Student: The target is a STAS domain-containing protein from Magnetospirillum: MQYKVQNDGNIALVVLEGQLDFSANDTFEKLLDTLKSSKPAKLVFDLSGLTTIDSVGLGLLYIASEDLQGVPVVLRNPQGYVARLLDLTDASKMFQIERM

The starting binder is a nanobody, numbered sequentially along its chain: QVQLVESGGGLVQAGDSLRLSCAASGRTESIGVMGWFRQAPGKERERVASIFTDGLWIDYADSVKGRFTISRDNAKRTLYLQMNTLKPEDTAVYYCAALARTGSLYWGQGTQVTVSS

Predicted structure:
């Protein structure tokens, strides 16, 4: 998994690419440290480059929302398998899902 | 390439229990997520419960949490829904769904559950 953090004012836009699964755990932990230090008012994960997600990956997104208490977390532009997985697991009850 | 067949539905009284089964056949090794959905007459299909096939994550709709239990027998390729303390509002056709890592989404033909008061 690779990521880029793009700040737009007080909004952190995180562009994710590749596979959000157990192998991403160390990379995601470093990402969270960066996000906690920047203290954004809103966090957006752009999922347009994400090819797969599993139970560990979904759990990592949940950890991000807990670690950044009170910060809205938005999942943007999931594609293909990732989009269907988010629908099948009803992730919208935990996250705002945007399609643009 | 994947076939899903539900069974175990029926007519029961409020407060009763039922166990639904969903037998999966075909090329099931690519399935990453399975779930139960239901559709009552005149209503949209709603999610009841979801499970990852790795066994690490399970989630329920609020309306069934604490009463229903989803489980899977990997060896038998069978998904279960144990439904306890059934209520008339649980009356619906229950569908099994499976999502392959290829992106293909498969549905069973459904099994009727009717709960009389």
């Amino acid at each position: 998994m690779q990521y880029k953090v793009q700040n737009d004012g007080n909004i952190a836009l995180v562009v994710l690419e590749g596979q959000l699964d157990f192998s991403a755990n160390d990379t995601f932990e470093k990402l969270l440290d960066t996000l906690k230090s920047s203290k954004p008012a809103k966090l957006v994960f752009d999922l347009s480059g994400l090819t797969t997600i599993d139970s560990v990956g979904l759990g990592l997104l949940y950890i991000a929302s807990e670690d950044l208490q009170g910060v809205p977390v938005v999942l943007r532009n999931p594609q293909g398998y990732v989009a269907r997985l988010l629908d099948l697991t009803d992730a919208s009850k935990m996250f705002q899902i945007e399609r643009m | 390439q994947v076939q899903l067949v539900e069974s175990g539905g029926g007519l029961v009284q409020a407060g009763d229990s039922l166990r639904l089964s969903c037998a999966a056949s075909g090329r099931t090794e690519s399935i990453g997520v399975m779930g139960w959905f239901r559709q009552a007459p005149g209503k949209e299909r709603e999610r009841v419960a979801s499970i990852f096939t790795d066994g690490l994550w399970i989630d329920y709709a609020d309306s069934v949490k604490g009463r229903f239990t989803i489980s899977r027998d990997n060896a038998k390729r069978t998904l279960y829904l144990q439904m306890n303390t059934l209520k008339p509002e649980d009356t619906a056709v229950y569908y099994c769904a499976a999502l392959a890592r290829t992106g293909s989404l498969y549905w069973g033909q459904g099994t009727q559950v009717t709960v009389s008061s």

Everything said here about structures and binding is computed rather than measured.

Is it bad news to put phenylalanine in place of Arg101 and tryptophan in place of Gly103, both in the binder's CDR3? Arg101 rests against the target's Tyr81, and the Gly103 backbone hydrogen-bonds to the target's Arg84.

Tutor: Yes, very bad news for predicted binding, so the starting design remains our reference. No reliable pose emerges. There may be no room for a large ring at 103, though either substitution could be responsible.

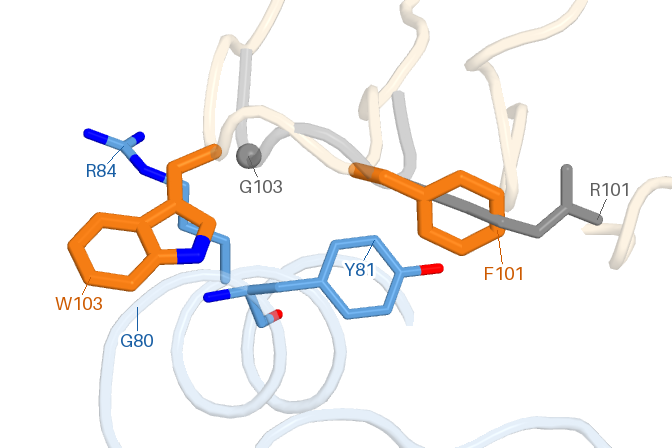
Phenylalanine at 101 and tryptophan at 103 near the target's Gly80, Tyr81 and Arg84, with old side chains gray, new ones orange and target residues blue. In every panel, a dashed line is a polar contact in that particular model; the text counts only contacts that most of the models share.

Student: Does binding suffer with alanine in place of Gly32, tyrosine in place of Leu99 and alanine in place of Ser104? Gly32, in CDR1, grazes the target's Tyr81. In CDR3, Ser104 grazes its Arg84, and Leu99 nestles against its Tyr81, Arg84, Leu85 and Leu88.

Tutor: Yes, predicted binding is impaired, and the reference stays. The pose is uncertain, but I suspect tyrosine fits poorly where leucine meets that largely hydrophobic helix face.

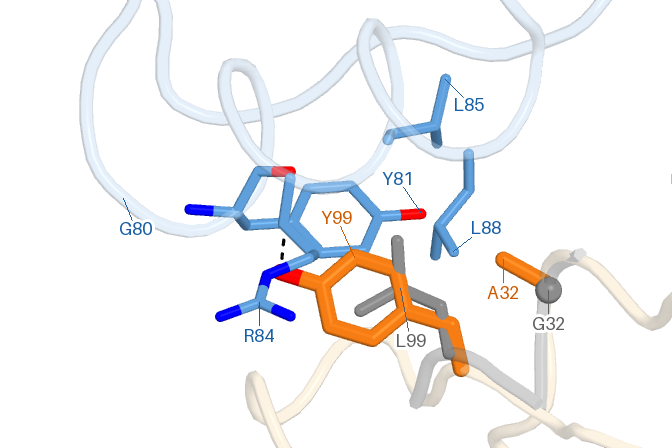
Tyrosine at 99 and alanine at 32, with the target's Tyr81, Arg84, Leu85 and Leu88.

Student: Is asparagine in place of Ser50, with tryptophan in place of Arg101, a gain or a loss? Ser50, in CDR2, hydrogen-bonds to the backbone of the target's Leu88, while Arg101 lies on its Tyr81.

Tutor: A predicted gain, and this becomes the reference. Asn50 keeps the hydrogen bond and also reaches the target's Thr89, and Trp101 lies against its Tyr81. The binder's Val33 loses the target's Leu85. The longer polar side chain and the broad ring could each improve the fit.

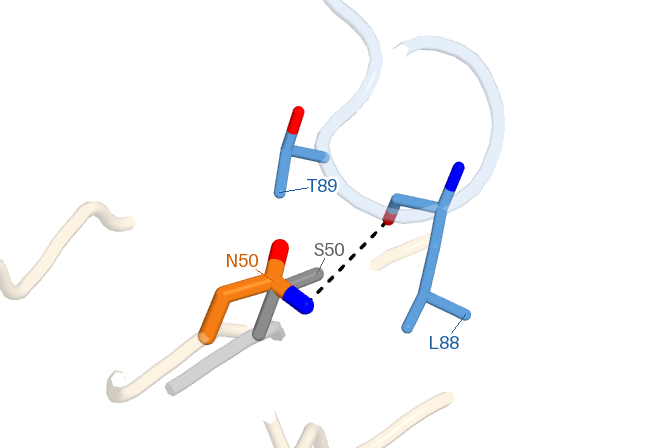
Asparagine at 50 beside the target's Leu88 and Thr89.

Student: Would tryptophan in place of Gly32, tyrosine in place of Phe52 and glutamine in place of Leu56 be bad news? Gly32 skims the target's Tyr81. In CDR2, Leu56 skims its Ser55 and Val56, and Phe52 sits against its Asp54, Ser55, Leu58, Leu85 and Thr89.

Tutor: Yes, the prediction is far worse, so we discard them. With no trustworthy pose, I can only guess that the bulk at 32 or the added hydroxyl at 52 crowds the interface.

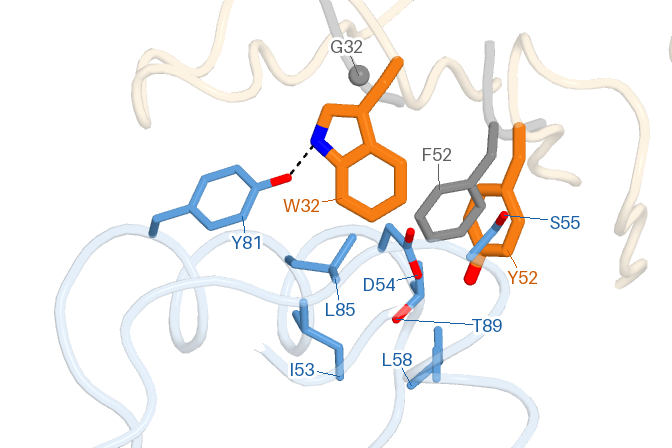
Tyrosine at 52 and tryptophan at 32, with the target's Ser55, Leu58, Tyr81 and Leu85.

Student: Do tyrosine in place of Asp54, glutamine in place of Trp101 and glutamine in place of Leu105 impair binding? The binder's Asp54, in CDR2, hydrogen-bonds to the target's Ser55. In CDR3, Trp101 covers the target's Tyr81 and Leu105 meets its Leu88.

Tutor: Yes, severely in the model, and the reference holds. The binder finds no dependable placement. Changing a hydrogen-bonding residue and two packing residues together may be too much.

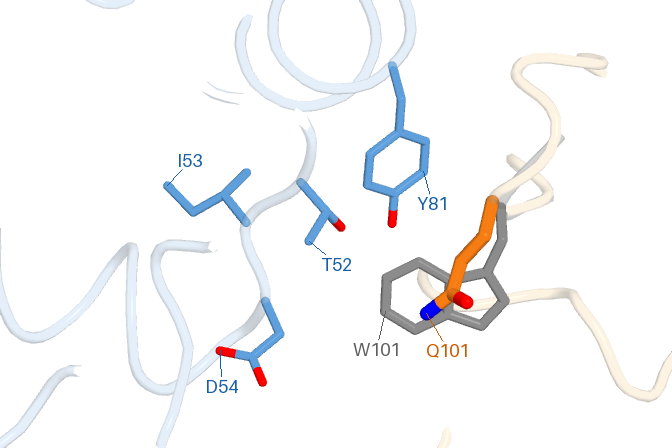
Glutamine at 101, with the target's Thr52, Ile53, Asp54 and Tyr81.

Student: Do we gain or lose with leucine in place of Ala100 and aspartate in place of Leu105? Ala100, in CDR3, only brushes the target's Tyr81, and Leu105 leans on its Leu88.

Tutor: We seemingly lose, by the prediction, so the reference stays. Leu100 still only brushes the target's Tyr81. Asp105 trades the hydrophobic contact for a salt bridge to the target's Arg84, while the binder's Asp59 loses its bridge to the target's Lys93. In this setting the trade apparently doesn't pay.

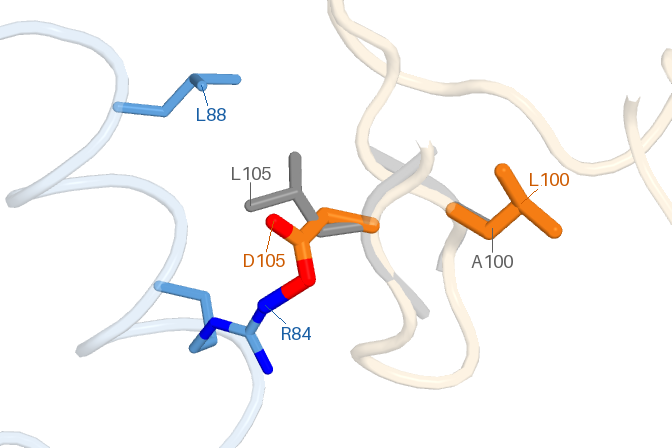
Aspartate at 105 and leucine at 100, with the target's Arg84 and Leu88.

Student: Is it bad news to have tyrosine in place of Phe52, histidine in place of Ser104 and valine in place of Leu105? Phe52 lies among the target's Asp54, Ser55, Leu58, Leu85 and Thr89, Ser104 grazes its Arg84, and Leu105 packs against its Leu88.

Tutor: Yes, predicted binding falls, and none is kept. Tyr52 misses the target's Thr89, His104 makes no lasting contact, and the shorter Val105 only skims its Arg84 and Leu88. The binder's Val33 regains the target's Leu85, but Leu99 leaves its Leu88. Thinner packing around that leucine is a plausible cause.

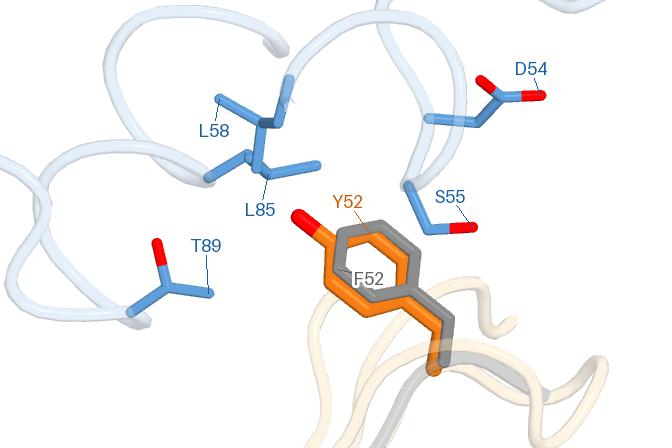
Tyrosine at 52 among the target's Asp54, Ser55, Leu58, Leu85 and Thr89.

Student: In CDR1, do serine in place of Gly32 and leucine in place of Val33 hurt binding? Gly32 hardly reaches the target's Tyr81, and Val33 contacts its Leu88.

Tutor: No, they improve predicted binding and give us a new reference. Ser32 hydrogen-bonds to the target's Tyr81. Leu33 touches its Leu88 and also its Thr89, which the binder's Phe52 gives up. A small hydroxyl and a slightly longer hydrophobic side chain seem to fill available space.

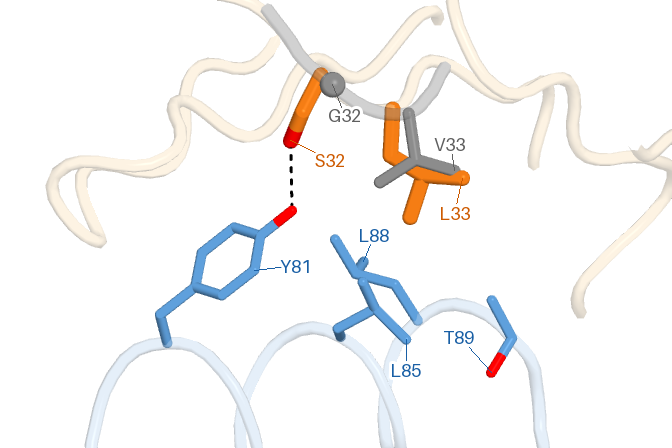
Leucine at 33 and serine at 32, with the target's Tyr81, Leu85, Leu88 and Thr89.

Student: Are tyrosine in place of Leu56, glutamine in place of Leu99 and asparagine in place of Gly103 a gain or a loss? Leu56 brushes the target's Ser55, Leu99 fits against its Tyr81, Arg84, Leu85 and Leu88, and the Gly103 backbone bonds to its Arg84.

Tutor: A large predicted loss, leaving the reference unchanged. Tyr56 remains marginal. Gln99 hydrogen-bonds to the backbone of the target's Tyr81 but loses its Leu85. Asn103 keeps the backbone bond and touches that tyrosine, and Leu105 gains the target's Arg84. Despite the additions, a polar amide at 99 probably suits the hydrophobic patch poorly.

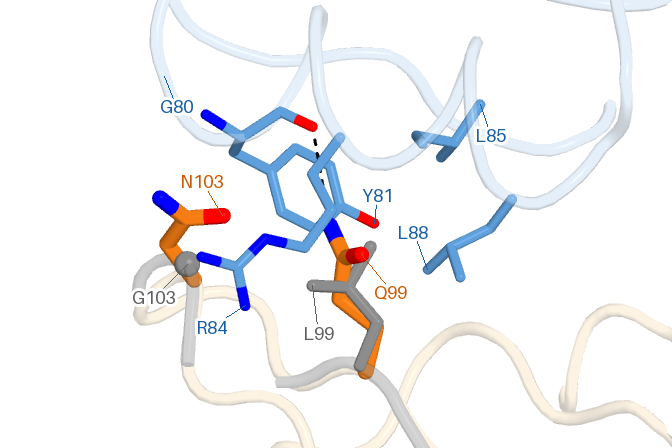
Glutamine at 99 and asparagine at 103, with the target's Tyr81, Arg84, Leu85 and Leu88.

Student: Is serine in place of Asn50, with proline in place of Trp101, bad news? Asn50 bonds to the backbone of the target's Leu88 and touches its Thr89. Trp101 now only grazes its Tyr81.

Tutor: Yes, the modelled binding worsens, so we keep the reference. Ser50 retains the bond but misses the target's Thr89, and Pro101 just grazes its Tyr81. Elsewhere, Leu33 gains the target's Leu85, Phe52 regains its Thr89, and Trp57 loses its Ser55. Serine's shorter reach or proline's rigidity could be the cost.

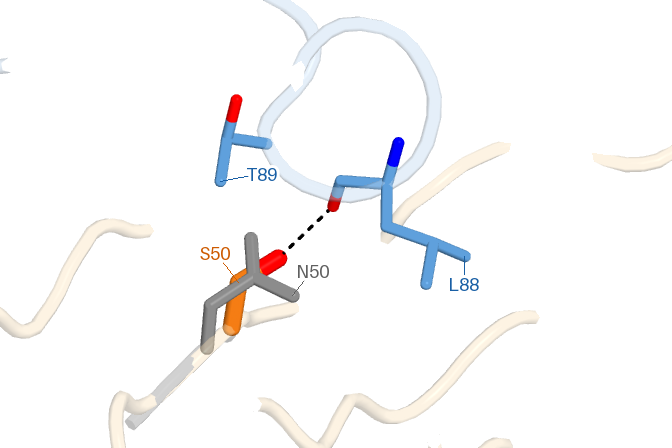
Serine at 50 beside the target's Leu88 and Thr89.

Student: Is binding impaired by glutamate in place of Asp54, glutamine in place of Leu56 and methionine in place of Gly103? The binder's Asp54 hydrogen-bonds to the target's Ser55, which Leu56 skims, and the Gly103 backbone bonds to its Arg84.

Tutor: Yes, greatly in the prediction, and all are dropped. No convincing pose forms. Glutamate keeps the charge but may overshoot the serine, and the loop may need glycine's small size or flexibility at 103.

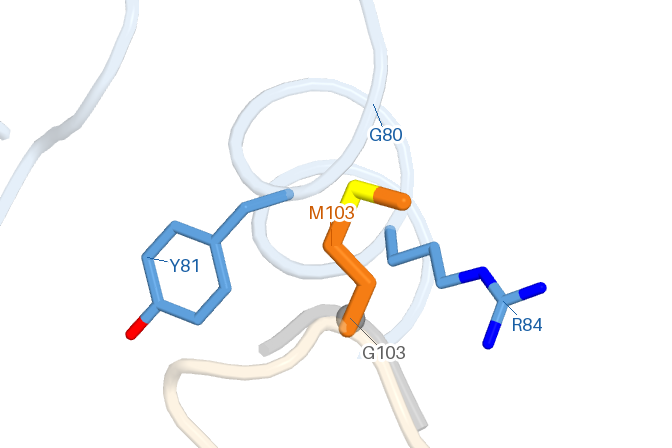
Methionine at 103 near the target's Gly80, Tyr81 and Arg84.

Student: Would leucine in place of Trp101 and phenylalanine in place of Leu105 be a gain or a loss? Trp101 lightly touches the target's Tyr81, and Leu105 rests on its Leu88.

Tutor: A computed loss, so the reference stands. Leu101 packs against the target's Tyr81 and Phe105 against its Leu88, so the contacts don't explain the decline.

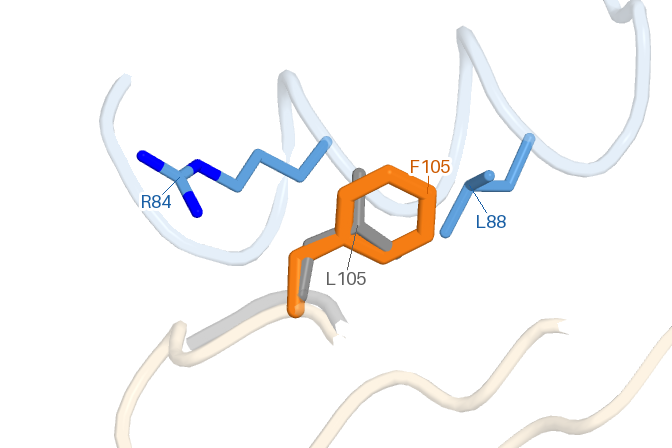
Phenylalanine at 105, with the target's Arg84 and Leu88.

Student: Is it bad news to combine valine in place of Thr53, leucine in place of Ala100 and aspartate in place of Leu105? Thr53, in CDR2, has no stable target contact. Ala100 brushes the target's Tyr81, and Leu105 meets its Leu88.

Tutor: No, it's good news in the prediction, and this becomes the reference. Val53 stays clear of the target, Leu100 remains peripheral, and Asp105 forms a salt bridge with the target's Arg84. Ser32 now packs against the target's Tyr81, while Leu33 loses its Leu88, Phe52 loses its Leu58, and Gly103 loses the backbone bond.

The same pair at 100 and 105 fared worse earlier, so the salt bridge alone is no explanation. Val53 or the intervening CDR1 substitutions may make the difference.

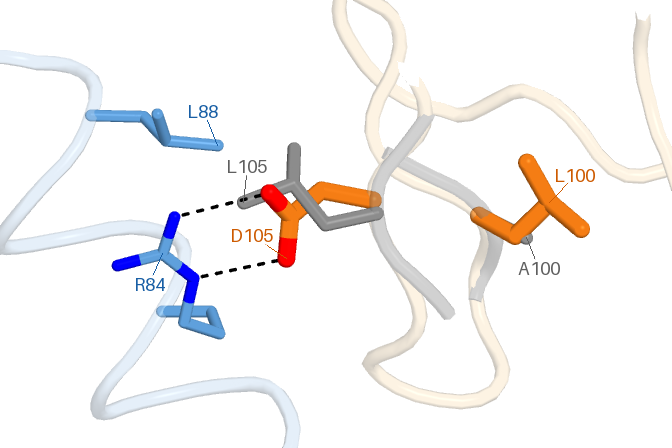
Aspartate at 105 and leucine at 100, with the target's Arg84 and Leu88.

Student: Do glutamate in place of Trp101 and glycine in place of Asp105 impair binding? Trp101 is packed against the target's Tyr81, and Asp105 pairs with its Arg84.

Tutor: Yes, predicted binding declines, and the reference stays. Glu101 scarcely reaches the tyrosine, and Gly105 has no steady partner. Leu33 recovers the target's Leu88 and Gly103 its backbone bond, but that apparently cannot replace the ring packing and salt bridge.

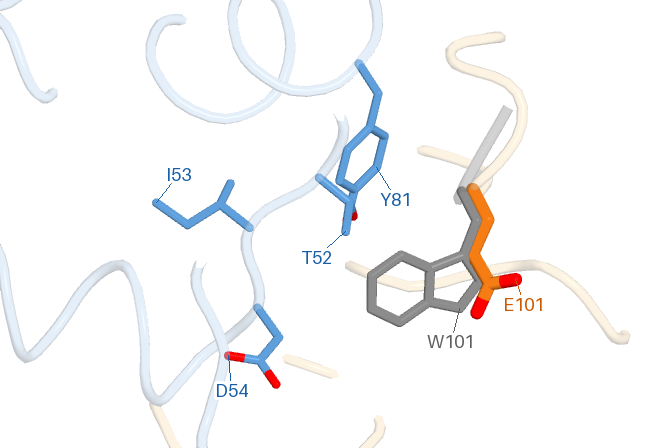
Glutamate at 101, with the target's Thr52, Ile53, Asp54 and Tyr81.

Student: Is leucine in place of Ile31, in CDR1, with alanine in place of Ser104, a gain or a loss? Neither old residue touches the target consistently.

Tutor: Seemingly neither. The prediction is a wash, and we keep the reference. The new residues also stay off the target, which probably explains it, although the binder's framework Arg47 gains a hydrogen bond to the backbone of the target's Thr89.

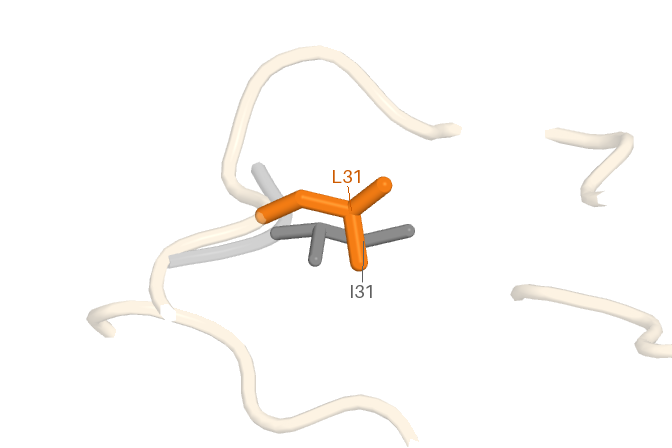
Leucine at 31, with no target residue near enough to draw.

Student: Are leucine in place of Phe52, valine in place of Leu99 and isoleucine in place of Leu100 bad news? Phe52 contacts the target's Asp54, Ser55 and Leu85. Leu99 contacts its Tyr81, Arg84, Leu85 and Leu88, and Leu100 skims its Tyr81.

Tutor: Yes, the predicted loss is large, and the reference stays. The pose becomes unreliable. All these residues remain hydrophobic, which suggests that size and shape matter too.

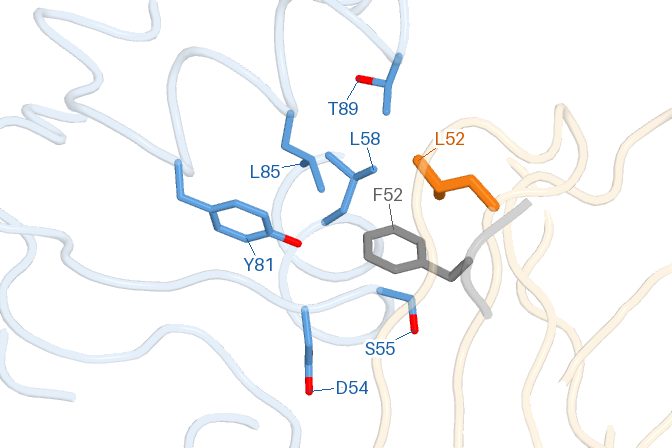
Leucine at 52, with the target's Asp54, Ser55, Leu58 and Leu85.

Student: Which design is best overall?

Tutor: The one from step thirteen, carrying Ser32, Leu33, Asn50, Val53, Leu100, Trp101 and Asp105. It is predicted to bind far better than the start, with a confidently modelled interface: QVQLVESGGGLVQAGDSLRLSCAASGRTESISLMGWFRQAPGKERERVANIFVDGLWIDYADSVKGRFTISRDNAKRTLYLQMNTLKPEDTAVYYCAALLWTGSDYWGQGTQVTVSS

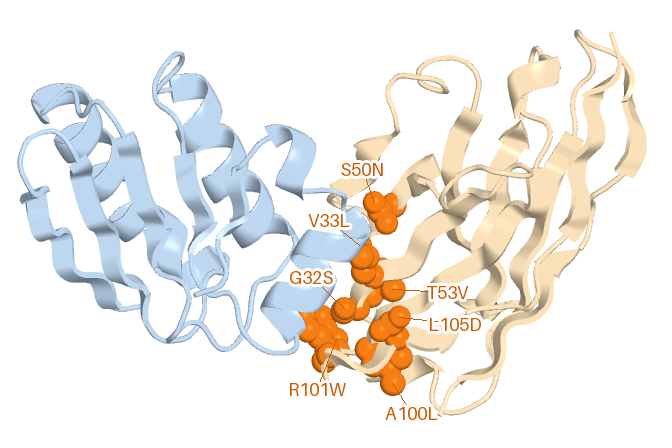
The whole final complex, with the target pale blue, the binder pale orange and side chains that differ from the start as orange spheres.

Student: What does this target want from a binder?

Tutor: The predictions favor hydrophobic cover for its Tyr81, Leu85 and Leu88. The binder supplies that through Leu99, Leu33 and Trp101, with framework Phe37 and Trp107 on the target's Leu88. The aromatic Phe52 and Trp57 cover the area around the target's Ser55.

They also favor compact polar partners around that core: Ser32 for the target's Tyr81, Asn50 for its Leu88 backbone and the binder's Asp54 for its Ser55. Asp59 pairs with the target's Lys93 and Asp105 with its Arg84, though aspartate at 105 accompanies a gain in only one setting.

They disfavor replacing the binder's Phe52, Asp54, Leu56, Leu99 or Gly103, or giving up Trp101, since every such variant fares worse. Those substitutions always come with others, however, so each position's importance remains an inference.